The site's one tyrosine, set on a helix of the target and surrounded mostly by histidines and small residues, offers a binder a broad aromatic face. The target is a BolA protein, and the binder is an antibody Fv with a heavy and a light chain. Everything described here, poses and outcomes alike, came from computation; nothing was tested in an assay.

Target sequence: MTTATSKGDREARLRAILEAELAPASLEIIDDSHLHAGHAGAASGGSHYTVKIVSSRFEGLKLVMRHRLVYDAVHDMINKAEIHALAINATAPSELS

Starting design: VH: QVQLVQSGAEVKKPGSSVKVSCKASGGNINDFIISWVRQAPGQGLEWMGWIIPFAGRANYAQKFQGRVIITADESSNTAYMELNSLKSEDTAVYYCAKKNTPSLPGVLVIEFTGFGIWGQGTMVTVSS VL: DIVLTQTPLSLPVSLGDQASISCRSSQSLVDSSGTTYLHWYLQKPGQSPKLLIYKASNRFSGVPDRFSGSGSGTDFTLKISRVEAEDLGVYFCSQTITPTPITFGAGTKLELK

Predicted structure:
């Protein structure tokens, strides 16, 4: 059994947490390590992510409150330095139409 | 531009508490990550903890766990650091500082980078 | 905790000299995405620290180009190509790859001979 810091597990854990806590209609997680072939980040999975999340839980909420909900779900991964950089784009379903 | 203005110097007795304020101007504190760093006279810099104000969450250096409380108040645009059970070795200048982060409209970016903006410092003297 | 060791602790110079300050980390400061979390500050007498260089080599806004940072992994250098009077003070390196706790080097005092 590997820890949350194991290669490949960080993105999967981030996805599982966001799915469980925010029940997203849409969830895209982008590994921002970019195309750095031969770099340690490219070979081992990254610690920089962009999250694009659509959830009905955001309906009627100002942006700061949406960011609070996302951060509350994932703060442990940031505190444990599994994630070093996180960009959050949080959208309500009504804003897509 | 963003400025951090701290409360004035304090003289305290051992065993008491101090609460230092850090008022932001030129920006909303909910967009910041705020750290508290101290510097004993003639010494280096020692990080105490940080807060993410919009989430109301703070993390502390193990050395200060149980003695420090870092908070933020959106309505006054002010962060606070309270240090309890003061000892003479707590005599220091206490700084608040804001991380350097890029601004992206509508997107929150969380990354612990260098501290681009510092308060002027608050001298706390603990003496019997 | 990550220990940062600066050398020298005191660096006497004449104005116009080149200066070089070293910071060595007990652990790599490069994360799995290839980003280096090493930063440099200057603290002038009676003032708060000021950010000079972030992420090893990026000059902060308003910092003159005579300052440059380099290094990767565990070994880092801050260079000043021509020291000016306003450059005197104490230089600190700091790491944020482990943000709890963030740690600092002990400082290098740049002072006139």
């Amino acid at each position: 059994m590997t820890t949350a810091t194991s290669k490949g597990d960080r993105e999967a854990r981030l996805r599982a947490i966001l799915e469980a806590e925010l029940a997203p209609a849409s969830l895209e997680i982008i590994d921002d390590s970019h195309l750095h072939a031969g770099h340690a980040g490219a070979a081992s999975g990254g610690s920089h992510y962009t999250v694009k999340i659509v959830s009905s839980r955001f309906e009627g909420l100002k942006l700061v409150m949406r960011h609070r909900l996302v951060y509350d779900a994932v703060h442990d991964m940031i505190n444990k330095a599994e994630i070093h950089a996180l960009a959050i784009n949080a959208t309500a379903p009504s804003e897509l139409s | 531009q963003v400025q951090l203005v701290q409360s004035g110097a304090e003289v305290k007795k051992p065993g008491s508490s101090v609460k230092v304020s850090c008022k932001a101007s030129g920006g909303n504190i909910n967009d910041f990550i705020i750290s508290w760093v101290r510097q004993a006279p003639g010494q280096g810099l020692e990080w105490m903890g940080w807060i993410i104000p919009f989430a109301g969450r703070a993390n502390y250096a193990q050395k200060f766990q149980g003695r420090v409380i870092i908070t933020a108040d959106e309505s006054s645009n002010t962060a606070y650091m309270e240090l309890n059970s003061l000892k003479s070795e707590d005599t220091a200048v206490y700084y608040c500082a804001k991380k350097n982060t890029p601004s992206l409209p509508g997107v929150l970016v969380i990354e612990f980078t260098g501290f681009g903006i510092w308060g002027q410092g608050t001298m706390v003297t603990v003496s019997s | 905790d990550i220990v940062l060791t600066q050398t020298p602790l005191s660096l006497p110079v004449s104005l116009g000299d080149q200066a070089s300050i070293s910071c060595r980390s007990s652990q790599s400061l490069v994360d799995s995405s290839g980003t280096t979390y090493l930063h440099w500050y200057l603290q002038k007498p009676g003032q708060s620290p000021k950010l000079l260089i972030y992420k090893a080599s990026n000059r902060f806004s308003g910092v003159p180009d005579r300052f440059s940072g380099s290094g990767s992994g565990t070994d880092f250098t801050l260079k000043i190509s021509r020291v000016e009077a306003e450059d005197l003070g104490v230089y600190f390196c700091s790491q944020t790859i482990t943000p709890t706790p963030i740690t600092f080097g002990a400082g290098t005092k740049l002072e006139l001979k």

Numbering is sequential along each chain as shown, not an antibody scheme.

That tyrosine is Y71. In the starting model, heavy I52, F54, A55 and R57 in CDR-H2 gathered around it, and R57 also formed a salt bridge with the target's D72. CDR-H3 ran along the target strand from A85 to I88, pairing backbone to backbone at L86 and I88. The light chain covered the polar side of the site, around S33, S47, H48 and H84.

## Step 1: heavy I110L and light I97R

Heavy I110, in CDR-H3, lay against the target's Y71 and I78. Light I97, in CDR-L3, rested on H84 and held it through a backbone hydrogen bond. The first mutation only reshaped a greasy side chain; the second introduced a positive charge. Binding to the target after I110L and I97R was predicted to be much reduced, so the starting design remained the working design. L110 kept Y71 and the backbone pairing with L86 but lost I78, while R97 kept its hold on H84 and added a side-chain hydrogen bond. The lost I78 contact may have mattered, though it hardly explains so large a drop.

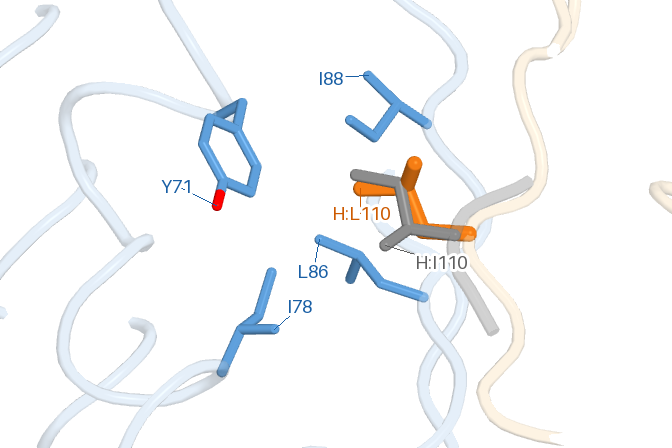
Close-up of heavy I110L, with the old side chain in gray, the new one in orange and target residues Y71, I78, L86 and I88 in blue. In every panel, a dashed line is a polar contact in that particular model; the text goes by what most predictions agree on, which may be fewer bonds.

## Step 2: heavy F54Y and light Y37F

Heavy F54 sat in CDR-H2 against V64, H67, R68 and Y71 of the target. Light Y37, in CDR-L1, touched H84 and hydrogen-bonded to H48. One mutation added a hydroxyl group and the other removed one. Given F54Y and Y37F, the variant was expected to fall far short of the working design, which stayed in place. Y54 no longer reached Y71, and F37 kept H84 but not the hydrogen bond to H48. Phenylalanine has no hydroxyl with which to make that bond, a likely part of the loss.

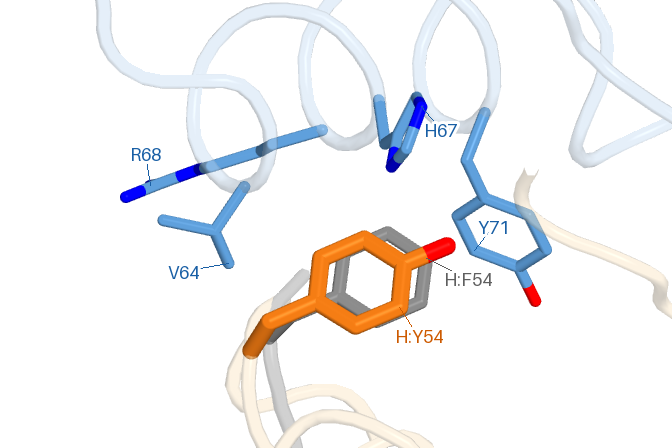
Close-up of heavy F54Y with target residues V64, H67, R68 and Y71.

## Step 3: heavy W50S and light I97Y

Heavy W50, at the start of CDR-H2, made only light contact with the target's Y71 and N79. Light I97 was still the residue resting on H84. The pair of mutations traded a large aromatic for a small polar residue in the heavy chain, and did nearly the reverse in the light chain. Benchmarked against the working design, the W50S and I97Y variant was predicted to bind less well, and neither mutation was kept. S50 had no lasting contact with the target, probably because serine is too small to reach it. Y97 held H84 much as isoleucine had, although light D31 lost its hydrogen bond there.

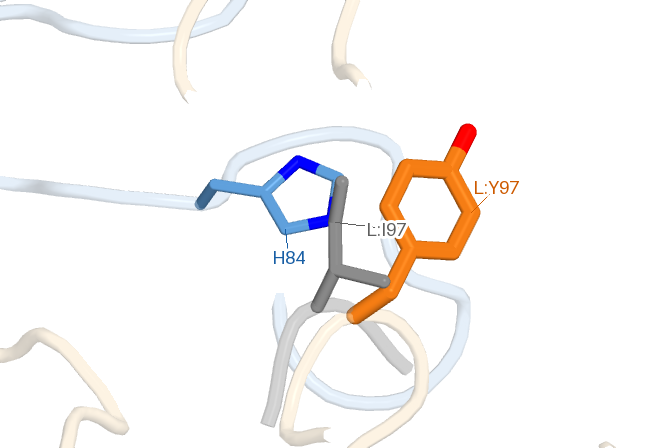
Close-up of light I97Y with target residue H84.

## Step 4: heavy R57K and heavy I110V

Heavy R57 did several jobs: it lay along Y71 and H75, hydrogen-bonded to H75 and paired with the charge of D72. Heavy I110 bridged Y71 and I78. Both mutations were conservative, one keeping the positive charge and the other trimming a greasy side chain. The variant was modelled as engaging the target less strongly than the working design did, and the latter was retained. K57 kept only the salt bridge, and V110 kept I78 but lost Y71. The shared loss of contact with Y71 is a plausible reason, and it suggests that charge alone did not replace arginine.

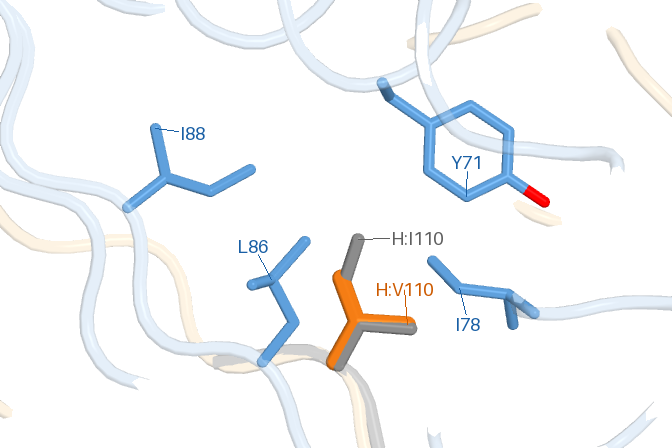
Close-up of heavy I110V with target residues Y71, I78, L86 and I88.

## Step 5: heavy L108D and light T35Y

Heavy L108, in CDR-H3, nestled against H67 and I88 of the target and paired with I88 through the backbone. Light T35, in CDR-L1, lay against H48. The mutations put a negative charge at the first position and a bulky aromatic at the second. Binding to the target after L108D and T35Y was predicted to be far weaker, and the working design did not change. The model gave no trustworthy placement for either new residue, so their contacts cannot be read. An acid facing greasy I88 is a reasonable suspect, but the two mutations were not separated.

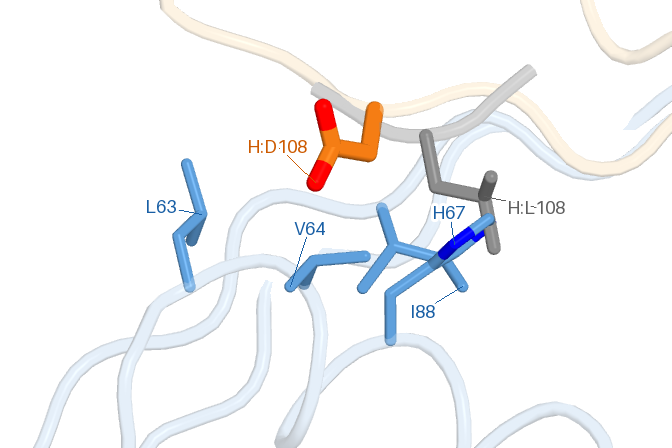
Close-up of heavy L108D with target residues L63, V64, H67 and I88.

## Step 6: light D31Q and light P99N

Light D31, in CDR-L1, hydrogen-bonded to S47, H48 and H84 of the target. Light P99, in CDR-L3, just grazed I78 and A81. D31Q removed a negative charge while keeping a polar side chain; P99N swapped a rigid residue for a polar one. Given these mutations, the variant was expected to fall short of the working design, which was kept. Q31 retained the hydrogen bond to S47 but lost those to both histidines. N99 gained one to the backbone of I78, apparently too little to compensate. Losing the acid beside two histidines may explain part of the decline.

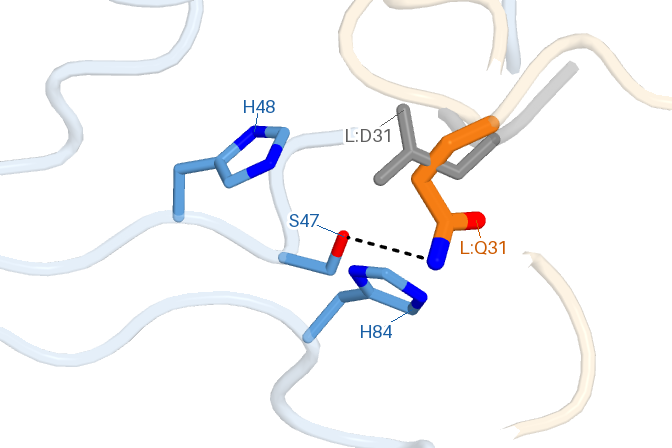
Close-up of light D31Q with target residues S47, H48 and H84.

## Step 7: heavy I52T and heavy G106A

Heavy I52, in CDR-H2, leaned on the target's Y71. Heavy G106, in CDR-H3, came close to L63, H67 and I88 without settling on any of them. The mutations made position 52 more polar and added a methyl group at 106. Benchmarked against the working design, this variant was predicted to bind about equally well, and it was not carried forward. T52 still met Y71, and A106 made the same marginal contacts as glycine. That continuity fits the level result, even though F54 lost its contact with V64.

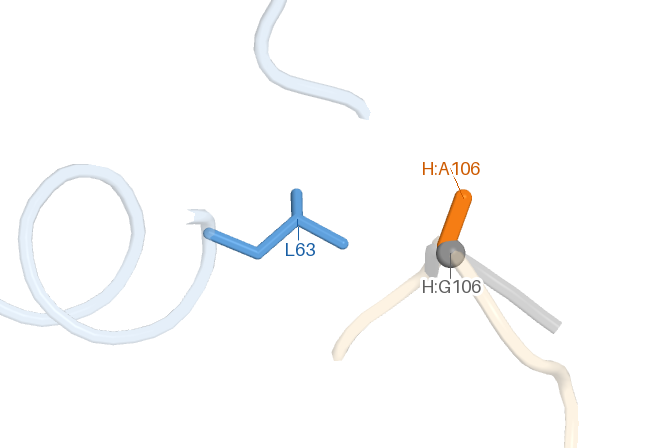
Close-up of heavy G106A with target residue L63.

## Step 8: heavy I52M and light T35V

The same heavy I52, against Y71, was changed to a longer, flexible side chain. Light T35, against H48, was changed to valine, which has a similar size but no hydroxyl. The I52M and T35V variant was predicted to engage the target more strongly than the working design did, and it became the new working design with both mutations. M52 stayed on Y71, while V35 touched H36 as well as H48. The wider greasy contact from V35 may have helped, but the step does not show how the gain divides between the two.

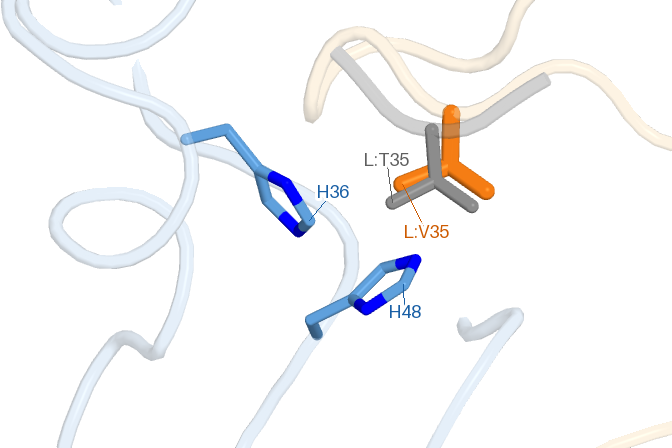
Close-up of light T35V with target residues H36 and H48.

## Step 9: light S33D and light P99A

Light S33, in CDR-L1, met the target's own S33 and H48, and its side chain hydrogen-bonded to the backbone of S47 and H48. Light P99 grazed I78, N79 and A81. The mutations added a negative charge at 33 and replaced the proline with a small, more flexible residue. Binding to the target after S33D and P99A was predicted to be much reduced, leaving the step 8 design in place. D33 bonded to S47 and H48 but lost the target's S33, and light D31 gained a salt bridge with R10. Meanwhile heavy N30 and F54 lost contacts on the far side. The added polar bonds perhaps came at the expense of that packing.

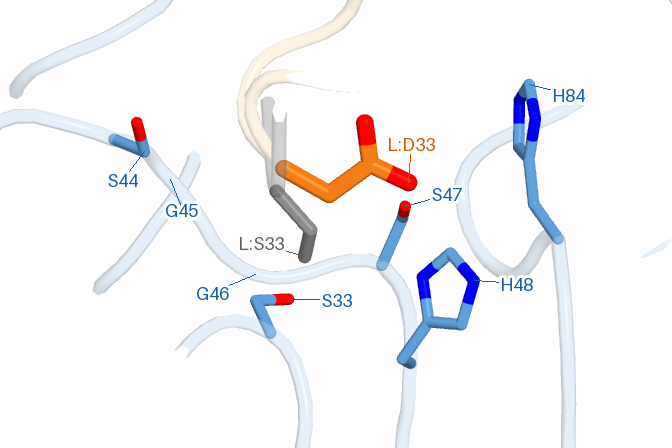
Close-up of light S33D with target residues S33, S44, G45, G46, S47, H48 and H84.

## Step 10: heavy L108F and light V35A

Heavy L108 still sat against H67 and I88. Light V35, present since step 8, touched H36 and H48. One mutation enlarged a greasy side chain and the other shrank one. Given L108F and V35A, the variant was expected to fall short of the working design, and neither was adopted. F108 kept H67 and the backbone pairing with I88, but its side chain lost I88; A35 lost H48. The smaller reach of alanine is one likely contributor.

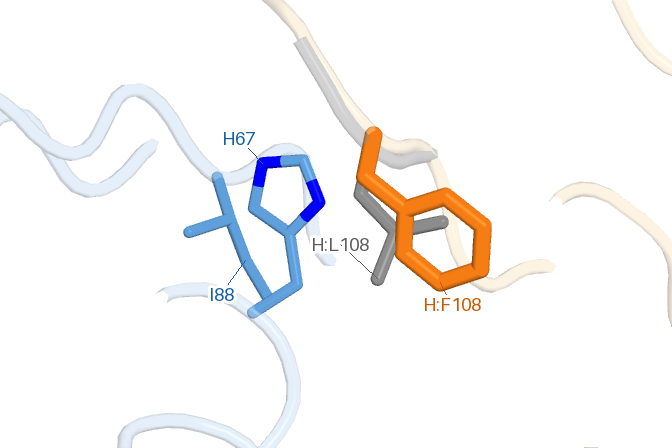
Close-up of heavy L108F with target residues H67 and I88.

## Step 11: heavy L108F and light Y37K

L108F was tried again, this time beside a change at light Y37, the residue that touched H84 and hydrogen-bonded to H48. The second mutation replaced an aromatic ring with a flexible, positively charged chain. Benchmarked against the working design, the variant was predicted to bind far less well, and the working design stood. F108 behaved as before. K37 lost the bond to H48 and most of its contact with H84, and neighboring D31 and S32 lost hydrogen bonds too. Lysine offers no aromatic face to the histidines, which may account for some of the damage.

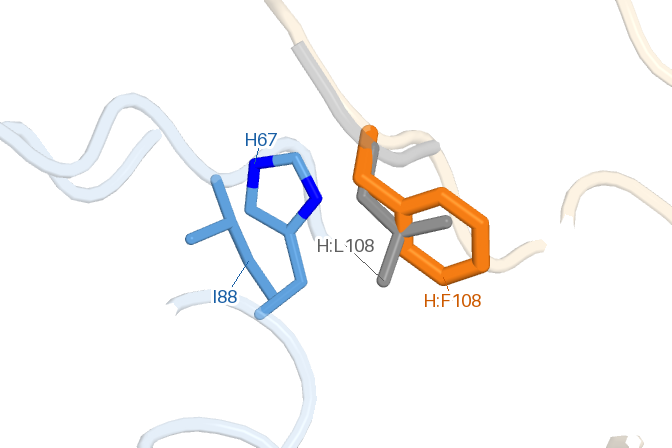
Close-up of heavy L108F, as paired with light Y37K, with target residues H67 and I88.

## Step 12: heavy F54I and heavy G106E

Heavy F54 now rested on H67, R68 and Y71, and heavy G106 still skimmed L63, H67 and I88. F54I removed an aromatic ring; G106E added a long, negatively charged side chain. The variant was modelled as engaging the target less strongly than the working design did, and was set aside. I54 touched V64 and gained a backbone hydrogen bond to R68, but lost Y71. E106 lay against L63, a greasy partner for an acid. The missing aromatic contact with Y71 is a likely factor, as it may have been with F54Y.

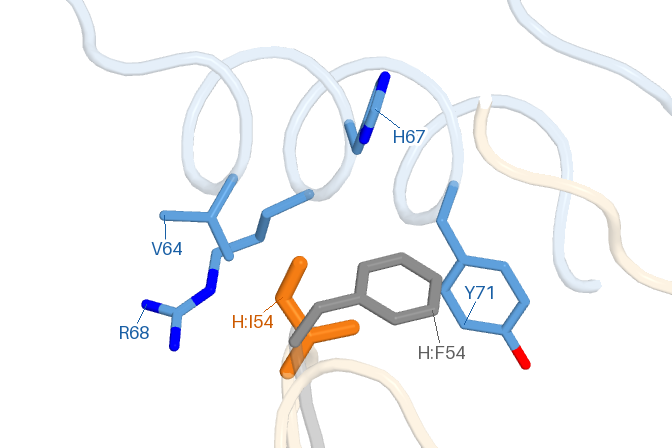
Close-up of heavy F54I with target residues V64, H67, R68 and Y71.

## Step 13: heavy M52D and heavy R57N

Heavy M52 lay on Y71, and heavy R57 combined its contacts with Y71 and H75 with the salt bridge to D72. The mutations placed an acid at 52 and a neutral side chain at 57. Binding to the target after M52D and R57N was predicted to be much weaker, so both original residues stayed. Neither new side chain had a reliable modelled position. Still, asparagine carries no positive charge to pair with D72, which probably counted against the variant.

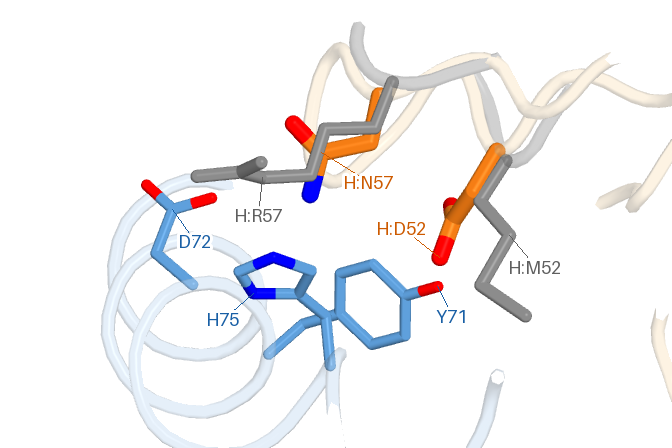
Close-up of heavy R57N and M52D, with the variant laid onto the earlier design's pose, and target residues Y71, D72 and H75.

## Step 14: heavy V109I and light T96S

Heavy V109, in CDR-H3, brushed L86 and A87 of the target. Light T96, in CDR-L3, had no lasting contact with it. Both mutations were small: one methyl group more, one fewer. Given V109I and T96S, the variant was expected to equal the working design, roughly, and it did not replace it. I109 brushed the same two residues and S96 remained clear of the target, in keeping with so little change.

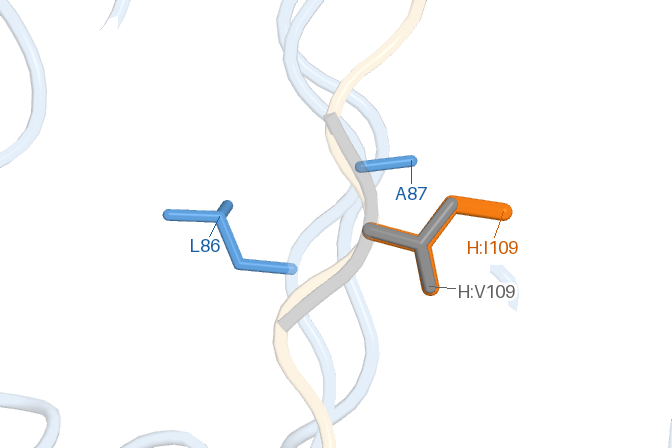
Close-up of heavy V109I with target residues L86 and A87.

## Step 15: heavy K99P and heavy V109I

V109I returned, now with a change at heavy K99, near the start of CDR-H3 and out of contact with the target. K99P exchanged a flexible, charged residue for a rigid one. Benchmarked against the working design, the variant was predicted to bind better, and both mutations were carried forward. P99 touched nothing on the target, and I109 made the same faint contacts as valine. The contacts therefore do not explain the gain; proline may have stiffened the loop, but that is a guess.

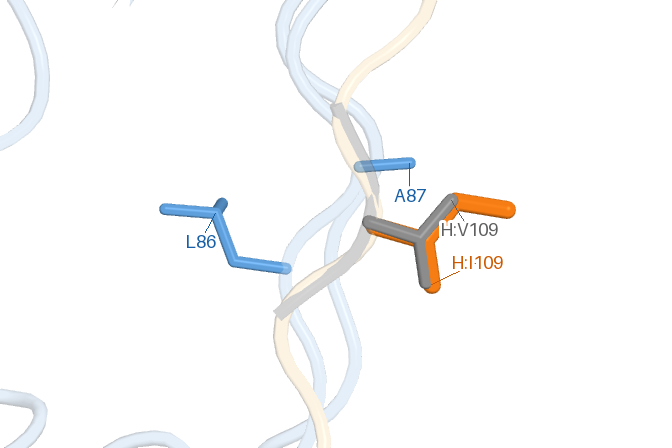
Close-up of heavy V109I, as paired with heavy K99P, with target residues L86 and A87.

## The final design

The best design overall was the one from step 15, carrying heavy I52M, K99P and V109I and light T35V. It was predicted to bind far better than the starting design, with a confidently modelled interface.

Final design: VH: QVQLVQSGAEVKKPGSSVKVSCKASGGNINDFIISWVRQAPGQGLEWMGWIMPFAGRANYAQKFQGRVIITADESSNTAYMELNSLKSEDTAVYYCAKPNTPSLPGVLIIEFTGFGIWGQGTMVTVSS VL: DIVLTQTPLSLPVSLGDQASISCRSSQSLVDSSGVTYLHWYLQKPGQSPKLLIYKASNRFSGVPDRFSGSGSGTDFTLKISRVEAEDLGVYFCSQTITPTPITFGAGTKLELK

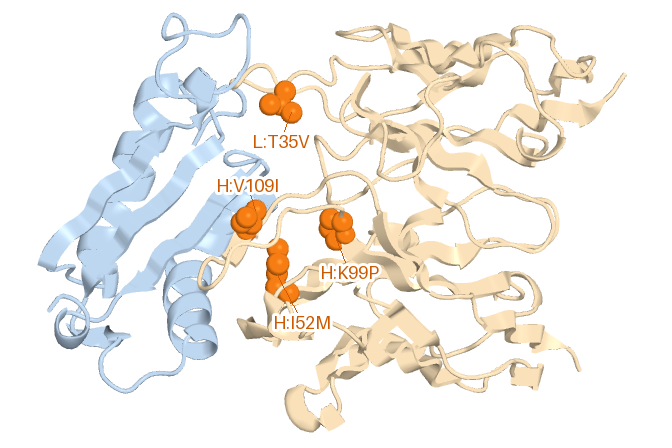
The whole final complex, with the target in pale blue, the binder in pale orange and the side chains that differ from the start shown as orange spheres.

## What this target wants from a binder

The predictions favored a greasy, aromatic heavy-chain surface around Y71. At heavy 54, phenylalanine was preferred to tyrosine or isoleucine, both of which lost Y71. Position 52 tolerated threonine and did well with methionine, while an acid there coincided with a large loss. Arginine at 57 looked valuable for combining charge toward D72 with contact along Y71 and H75; lysine kept only the charge. In CDR-H3, isoleucine at 110 spanned Y71 and I78 better than leucine or valine, and leucine at 108 suited the pocket by H67 and I88 better than phenylalanine or, apparently, aspartate.

On the light chain, the predictions favored D31, S33 and Y37 as a polar set facing S47, H48 and H84, with a small greasy valine at 35. Isoleucine at 97 also outdid arginine and tyrosine, for reasons the contacts leave open. The things to avoid appear to be acids against greasy patches, the loss of aromatic contact with Y71, and a lysine facing the histidines. Because every step paired two mutations, these remain leanings rather than isolated effects, and the benefit seen with K99P most of all needs a test of its own.